Mutating a nanobody against toxin YoeB

The target is toxin YoeB from the Patescibacteria group, possibly a single domain of it: MIVLPLSFRLEKYLVKRGLKTKHQKQVKLLSQNLRHPGLHVERLEPKSLGFYSFRLDRQFRVIFVYLPEENAIQIVDITDHYQK

The starting nanobody, numbered sequentially along its chain, is: DVQLQESGGGSVQAGGSLTLSCTASGLYISFLPMGWYRQAPGKERELIATITRLGTTNYKDSVQGRFIITRDNTGDNTKSTVTLQMNRLKPEDTAVYYCNTVIPGRTLGTWGQGTRVTVSS

Predicted starting complex, target first:
Amino acid sequence: MIVLPLSFRLEKYLVKRGLKTKHQKQVKLLSQNLRHPGLHVERLEPKSLGFYSFRLDRQFRVIFVYLPEENAIQIVDITDHYQK
Amino acid sequence: DVQLQESGGGSVQAGGSLTLSCTASGLYISFLPMGWYRQAPGKERELIATITRLGTTNYKDSVQGRFIITRDNTGDNTKSTVTLQMNRLKPEDTAVYYCNTVIPGRTLGTWGQGTRVTVSS
């Protein structure tokens, strides 16, 4: 499974908060197994839009779209305030 | 990162039709759900129609059956064209119409200027 490149904005977000190494670790797990227990993948409401999140750490979650036909994931946001 | 431009607004009489257009650009924008919002004077901006990457649509009850959202993602993953066909327009449809991405809890793009629709009785 391929994780598509981050936008420049999200790259800067990770660097500014010192989260780059942790993000790389979680993305490696995600690319191998969406259901890895360390990720805590959740499907977000409204479910019709097709968004998921995975846990980056205790404070941050990464929001992504799963693209099954492309066998790919696009990361769209990183946040510390998201509620399901 | 996401740029949005709306067009196609105007003045019509009740019962009339208009077609709105939105050009969106951004990294892999074609993979994101898109939506049309509207804001009437003195009201909050409201989401009225959504379309996913694969063309699944959802509509607010007030426009269901009258408005049709469509999308063209052909070719370039950095661009998407989204269209809103508005039929059987009513005076209560008078608003400024905006497009944006639809992400839970937020939007990615900066709001554009919108396109004004005025429906007179």
């Amino acid at each position: 499974m391929i994780v598509l490149p981050l936008s420049f904005r999200l790259e800067k977000y990770l660097v500014k908060r010192g989260l780059k190494t942790k993000h790389q670790k979680q993305v490696k797990l995600l690319s191998q197994n969406l259901r890895h227990p360390g990720l805590h993948v959740e499907r977000l409401e409204p479910k019709s839009l097709g968004f998921y999140s995975f846990r980056l750490d205790r404070q941050f979650r990464v929001i992504f779209v799963y693209l099954p036909e492309e066998n790919a994931i696009q990361i769209v946001d990183i946040t510390d305030h998201y509620q399901k | 990162d996401v740029q949005l431009q709306e067009s196609g607004g105007g003045s019509v009489q009740a019962g009339g039709s208009l077609t709105l257009s939105c050009t969106a650009s951004g990294l892999y924008i074609s993979f994101l759900p898109m939506g049309w919002y509207r804001q009437a004077p003195g009201k909050e901006r409201e989401l009225i129609a959504t379309i996913t990457r694969l063309g699944t649509t959802n509509y607010k009850d007030s426009v269901q059956g009258r408005f049709i959202i469509t999308r063209d993602n052909t070719g370039d993953n950095t661009k998407s064209t989204v269209t809103l066909q508005m039929n059987r327009l009513k005076p209560e449809d008078t608003a400024v119409y905006y497009c944006n991405t639809v992400i839970p809890g937020r939007t990615l793009g900066t709001w554009g200027q919108g396109t004004r629709v005025t429906v007179s009785s």

All structures and binding outcomes here are computed predictions, and none has been measured in an assay.

The first candidate is L32K/T50I/R106K. In the starting binder, L32 in CDR1 packs against target V76, T50 in CDR2 grazes target L49, and R106 in CDR3 forms a salt bridge with target D77. The binder bearing these mutations is predicted to engage the target less tightly than the running best, which is still the starting design. It has no reliable pose. Putting a charged lysine against a valine is a plausible cost, but the three mutations cannot be separated.

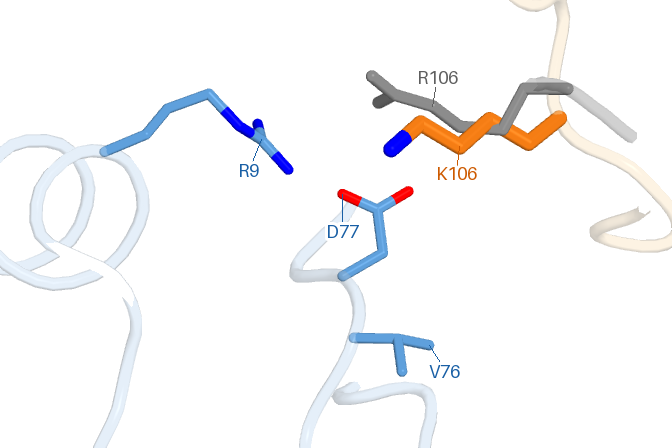
R106K near target R9, V76 and D77, with the variant laid onto the earlier pose, the old side chain gray, the new one orange and target residues blue. These views use one predicted model apiece and draw its polar contacts as dashes; the text counts only contacts that most of the models share.

The next candidate is L27N/T52L. Binder L27 in CDR1 rests on target S7, and T52 in CDR2 lightly touches target S48 and L49. Modelling suggests poorer binding, and the pair is dropped. The complex is too uncertain to read contacts from. Asparagine may give up useful nonpolar packing, or leucine may crowd the space that threonine occupied.

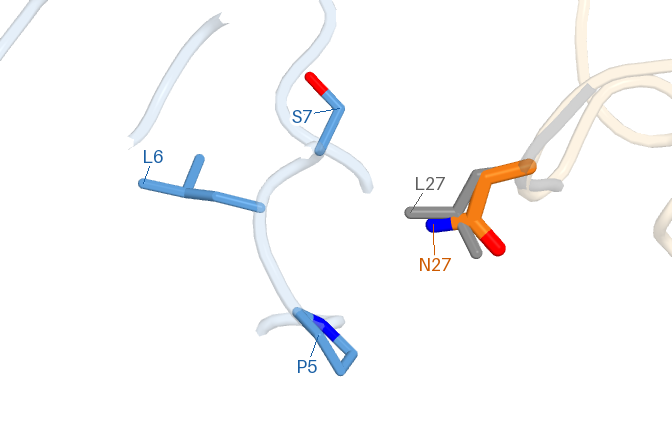
L27N near target P5, L6 and S7, with the variant laid onto the earlier pose.

In F31L/T52S, both side chains shrink. Binder F31 in CDR1 packs against target L4, L67 and Q74, while T52 sits at the edge of target S48 and L49. Once these mutations are made, the binder is expected to grip more loosely than the running best. No dependable pose emerges. Leucine removes the ring without offering Q74 a polar partner, which could matter, although T52S may also contribute.

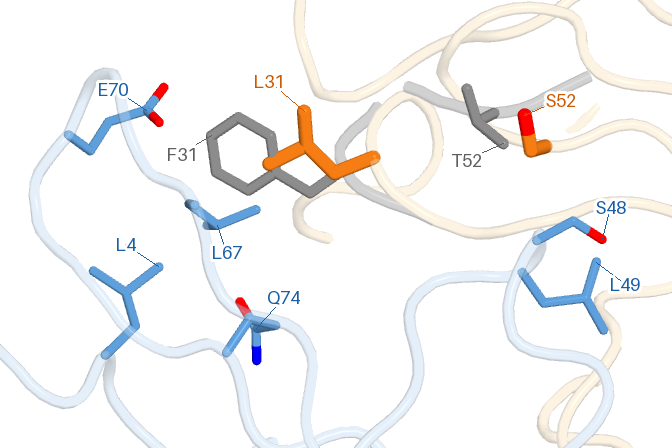
F31L/T52S with target L4, S48, L49, L67, E70 and Q74.

The binder is next changed by L27Y alone, replacing the leucine that lies on target S7. The predicted result is little net effect on binding, so the starting design stays. Y27 covers target P5, L6 and S7 and hydrogen bonds to the P5 backbone. Meanwhile, binder D1 in the framework loses its salt bridge to target R9, which might offset the added contact.

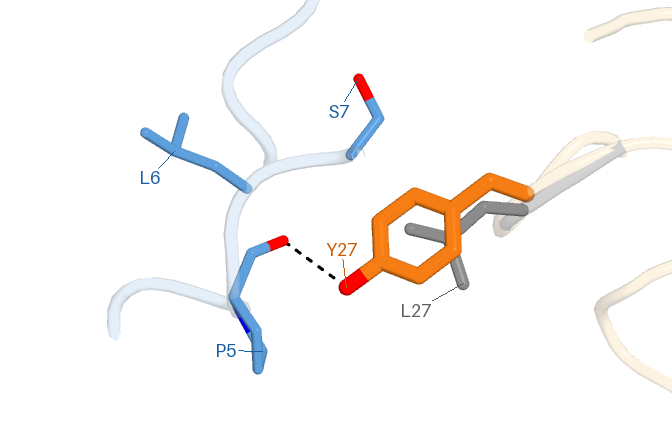
L27Y beside target P5, L6 and S7.

F31H/T50V alters the binder's ring against target L4, L67 and Q74, and the threonine that skims target L49. The modelled interaction gains strength, and this candidate becomes the running best. H31 gives up L4 but still packs against L67 and Q74, and now hydrogen bonds to Q74. V50 remains marginal. Elsewhere, binder P104 takes over from V102 in packing against target L49, and the salt bridges from binder D1 and R53 to target R9 and E70 disappear. A polar ring that pairs with the glutamine amide is the likeliest benefit, though F31H is not tested alone.

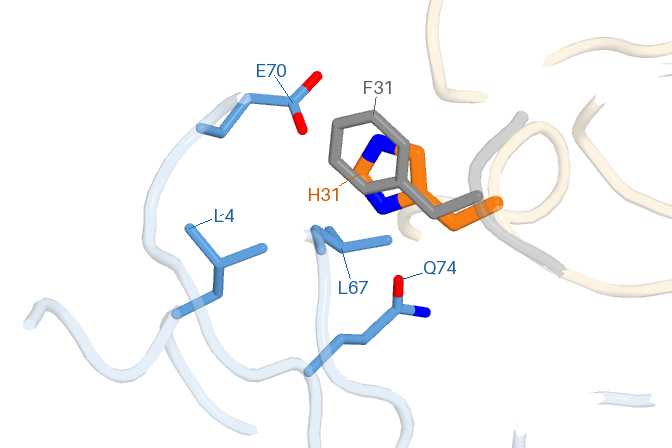
F31H with target L4, L67, E70 and Q74.

L27Y is now applied on the F31H/T50V background, where binder L27 still touches target S7. Compared with the running best, it is predicted to roughly preserve affinity, and it is not kept. The tyrosine again lies along target P5, L6 and S7 and bonds to the P5 backbone. This time the salt bridge from binder D1 to target R9 is gained. Neither that bridge nor the broader tyrosine contact seems decisive.

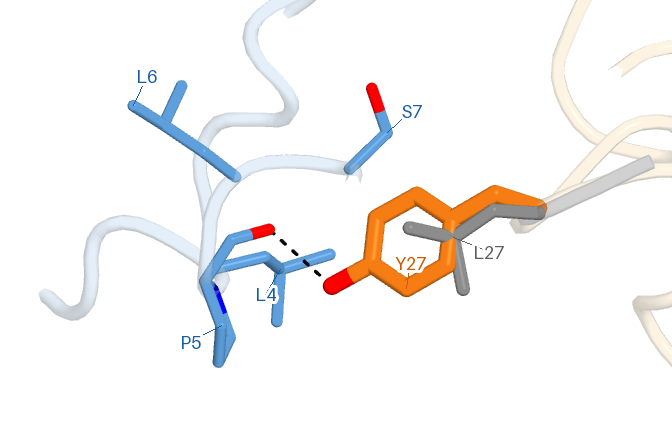
L27Y alongside target L4, P5, L6 and S7.

Y28F/P33A/I103H touches two loops. In CDR1, binder Y28 packs against target L4 and Q74, with a backbone hydrogen bond to Q74, and P33 meets target L49 and F51. In CDR3, I103 also contacts F51. The binder bearing this set is predicted to engage the target far less tightly than the running best. It cannot be placed with confidence. Shrinking one partner of F51 and making another polar probably weakens a hydrophobic cluster, and the lost Y28 hydroxyl may play a part too.

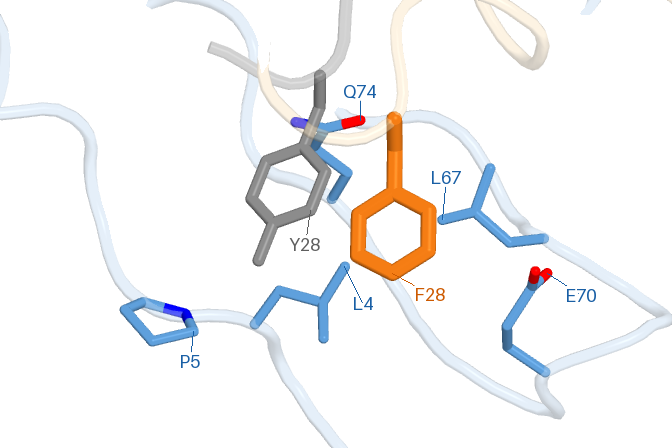
Y28F with target L4, P5, L67, E70 and Q74.

The following candidate is L27R/L32T/P104I. Binder L27 contacts target S7, L32 contacts F51 and V76, and P104 in CDR3 nestles against L44, E45, L49 and F51. Modelling suggests much poorer binding, so the running best is unchanged. There is no trustworthy pose. Threonine offers less nonpolar surface than leucine, and isoleucine lacks the ring with which proline constrains a loop. Either could matter, as could the new charge at 27.

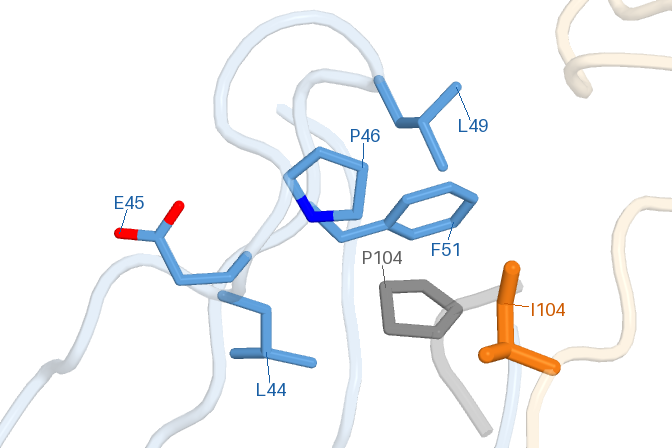
P104I near target L44, E45, P46, L49 and F51, with the variant laid onto the earlier pose.

L32S/L54Q/P104A replaces binder L32, on target F51 and V76, and P104, on target L44, E45, L49 and F51. It also replaces L54 in CDR2, which only brushes target E69. With these mutations, the binder is expected to grip far more loosely than the running best. Its placement is again uncertain. Serine and alanine both remove carbon from around F51, a more likely cause than the change at peripheral position 54.

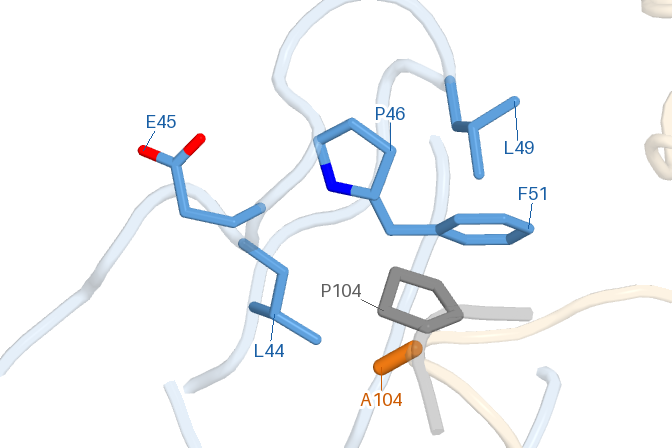
P104A with target L44, E45, P46, L49 and F51.

The binder is then changed by L27Y/V50T/G105N. Binder L27 lies on target S7, V50 hardly reaches target L49, and G105 in CDR3 has no consistent contact. What follows is a predicted enhancement of binding, and all three mutations are carried forward, returning position 50 to its original threonine. Y27 makes its familiar contacts with target P5, L6 and S7, T50 makes no steady contact, and N105 hydrogen bonds to target Q83. Binder L32 loses target F51, P104 loses E45 and L49, and R106 comes near the like-charged target R9. Because L27Y alone changed little twice, the new asparagine bond is an appealing explanation, but V50T or the combination could be responsible.

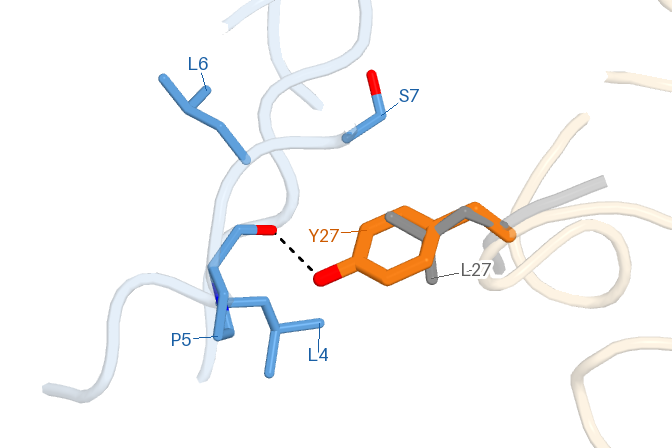
L27Y against target L4, P5, L6 and S7.

V102Y/P104R enlarges two CDR3 residues. Binder V102 makes slight contact with target L49 and F51, and P104 packs against F51. The modelled interaction loses much of its strength against the running best, and the pair is discarded. No convincing pose is found. Two bulky side chains, one of them charged, may not fit against this nonpolar patch, and removing proline may also reshape the loop.

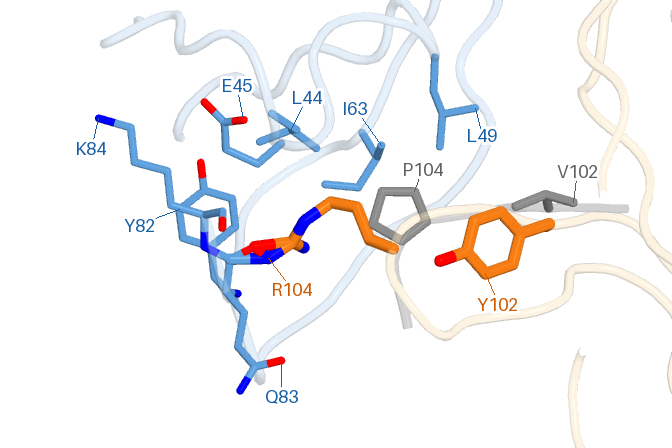
P104R/V102Y with target L44, E45, L49, I63, Y82, Q83 and K84.

In Y28H/L32Q/P104A, the outgoing binder residues are Y28 on target L4 and Q74, L32 on V76, and P104 on F51. Compared with the running best, the set is predicted to reduce affinity sharply. Here the contacts can be read. H28 keeps L4 and the backbone bond to Q74 but no longer packs against Q74, and neither does binder H31. Q32 still meets V76, now with a polar side chain, while A104 has no steady contact. Binder R106 moves off target D77 and R9. New packing by binder D1, V102 and I103, on target R9, F51 and I63 respectively, evidently does not compensate. Poorer packing at several sites is the probable cause.

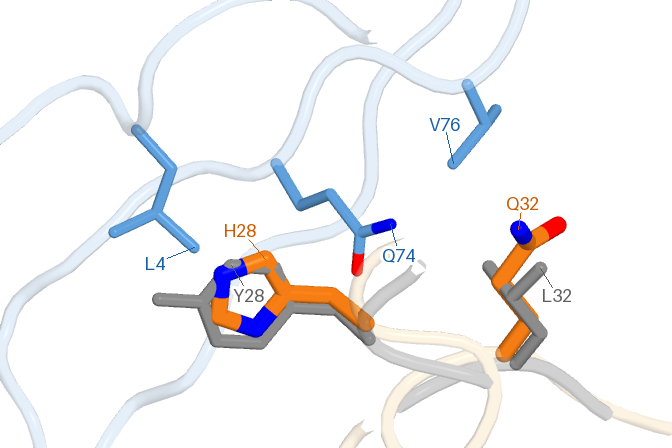
Y28H/L32Q with target L4, Q74 and V76.

Next comes Y27I/P33R/T50L. Binder Y27 spans target P5 to S7 and bonds to the P5 backbone, P33 packs against target L49 and F51, and T50 has no regular partner. The binder bearing these mutations is predicted to engage the target much less tightly than the running best. It yields no reliable pose. Since leucine and tyrosine performed similarly at 27, a long, charged arginine facing L49 and F51 is a stronger suspect than Y27I, though T50L may also interfere.

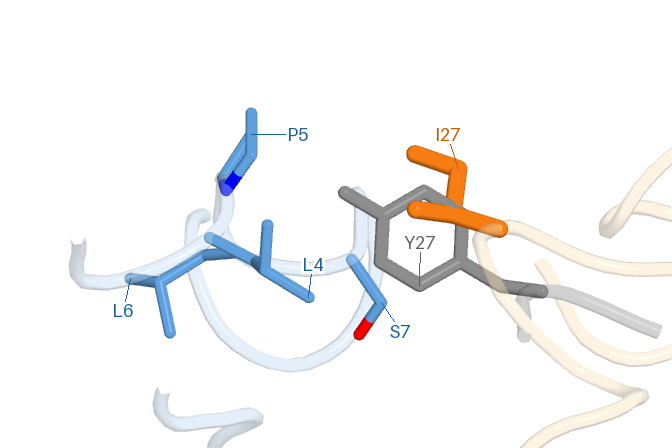
Y27I beside target L4, P5, L6 and S7.

H31I changes only the binder histidine that packs against target L67 and Q74 and hydrogen bonds to Q74. Modelling suggests poorer binding, and H31 stays. I31 keeps both packing partners and adds target V65, but it cannot form the hydrogen bond. At this site, extra hydrophobic contact appears to be worth less than a polar partner for Q74.

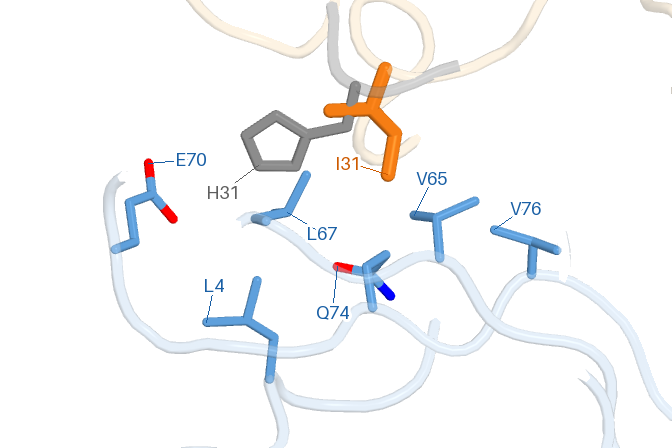
H31I with target L4, V65, L67, E70, Q74 and V76.

H31N replaces the same histidine, with its packing on target L67 and Q74 and its bond to Q74. Once it is made, the binder is expected to grip about as tightly as the running best, which is retained. N31 packs only against L67 but preserves the hydrogen bond. Together with H31I, this suggests that the bond matters more than the ring, and it supports the earlier reading of F31H.

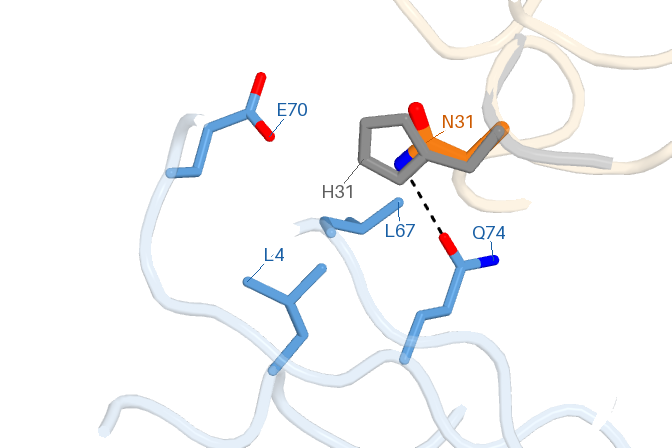
H31N with target L4, L67, E70 and Q74.

The binder is changed by L108Y in CDR3, where the leucine only skirts target R9 and V76. The predicted effect is enhanced binding, and the candidate becomes the running best. Y108 itself has no steady target contact. Binder N105 gains packing against target Y82, while R106 stops packing against target D77. The contacts do not clearly explain the gain, which may come indirectly from a shift in CDR3.

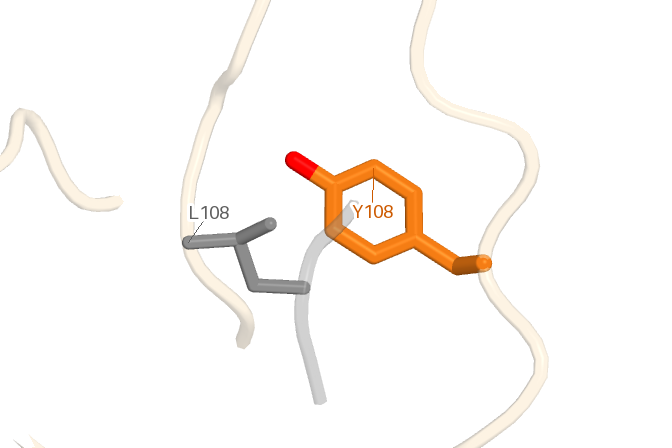
L108Y, with the old binder laid onto the new pose and no target residue close enough to be drawn.

The best design overall carries L27Y/F31H/G105N/L108Y. It has a confidently modelled interface and is predicted to bind far better than the starting design. Its sequence is: DVQLQESGGGSVQAGGSLTLSCTASGYYISHLPMGWYRQAPGKERELIATITRLGTTNYKDSVQGRFIITRDNTGDNTKSTVTLQMNRLKPEDTAVYYCNTVIPNRTYGTWGQGTRVTVSS

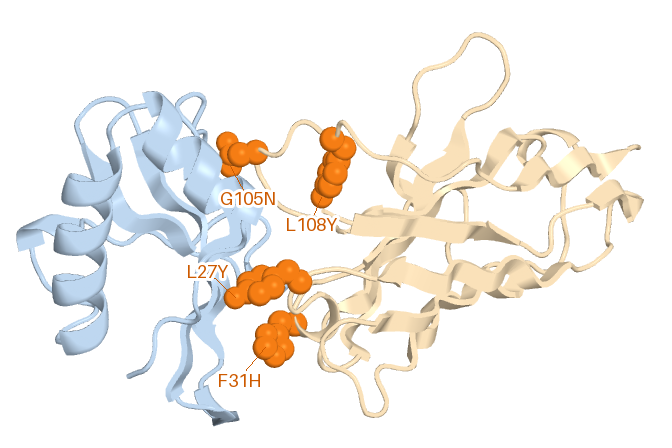
The final complex, with the target pale blue, the binder pale orange and the side chains that differ from the start as orange spheres.

The predictions favor a binder that combines nonpolar packing with a few well-placed hydrogen bonds. The clearest preference is at binder position 31, where histidine or asparagine can bond to Q74 on a target strand while resting on L67. Isoleucine is less suitable there. Binder Y28 supports the same region through packing on target L4 and Q74 and a backbone bond to Q74.

Target L44, L49, F51 and V76 form a hydrophobic surface, covered by binder L32, P33, I103 and P104. The predictions favor keeping these leucine, isoleucine and proline side chains and avoiding charged, polar or smaller replacements. Every candidate that altered one of them fared worse, although each carried other mutations too.

At the edges, the favored design has N105 bonding to the backbone of target Q83 and packing against I63 and Y82. Position 27 accepts leucine or tyrosine beside the target's N-terminal loop, and tyrosine is preferred to leucine at 108 despite making no steady contact. Salt bridges come and go without tracking predicted affinity, so the models give little reason to pursue them at the expense of the Q74 hydrogen bond or the packing around F51.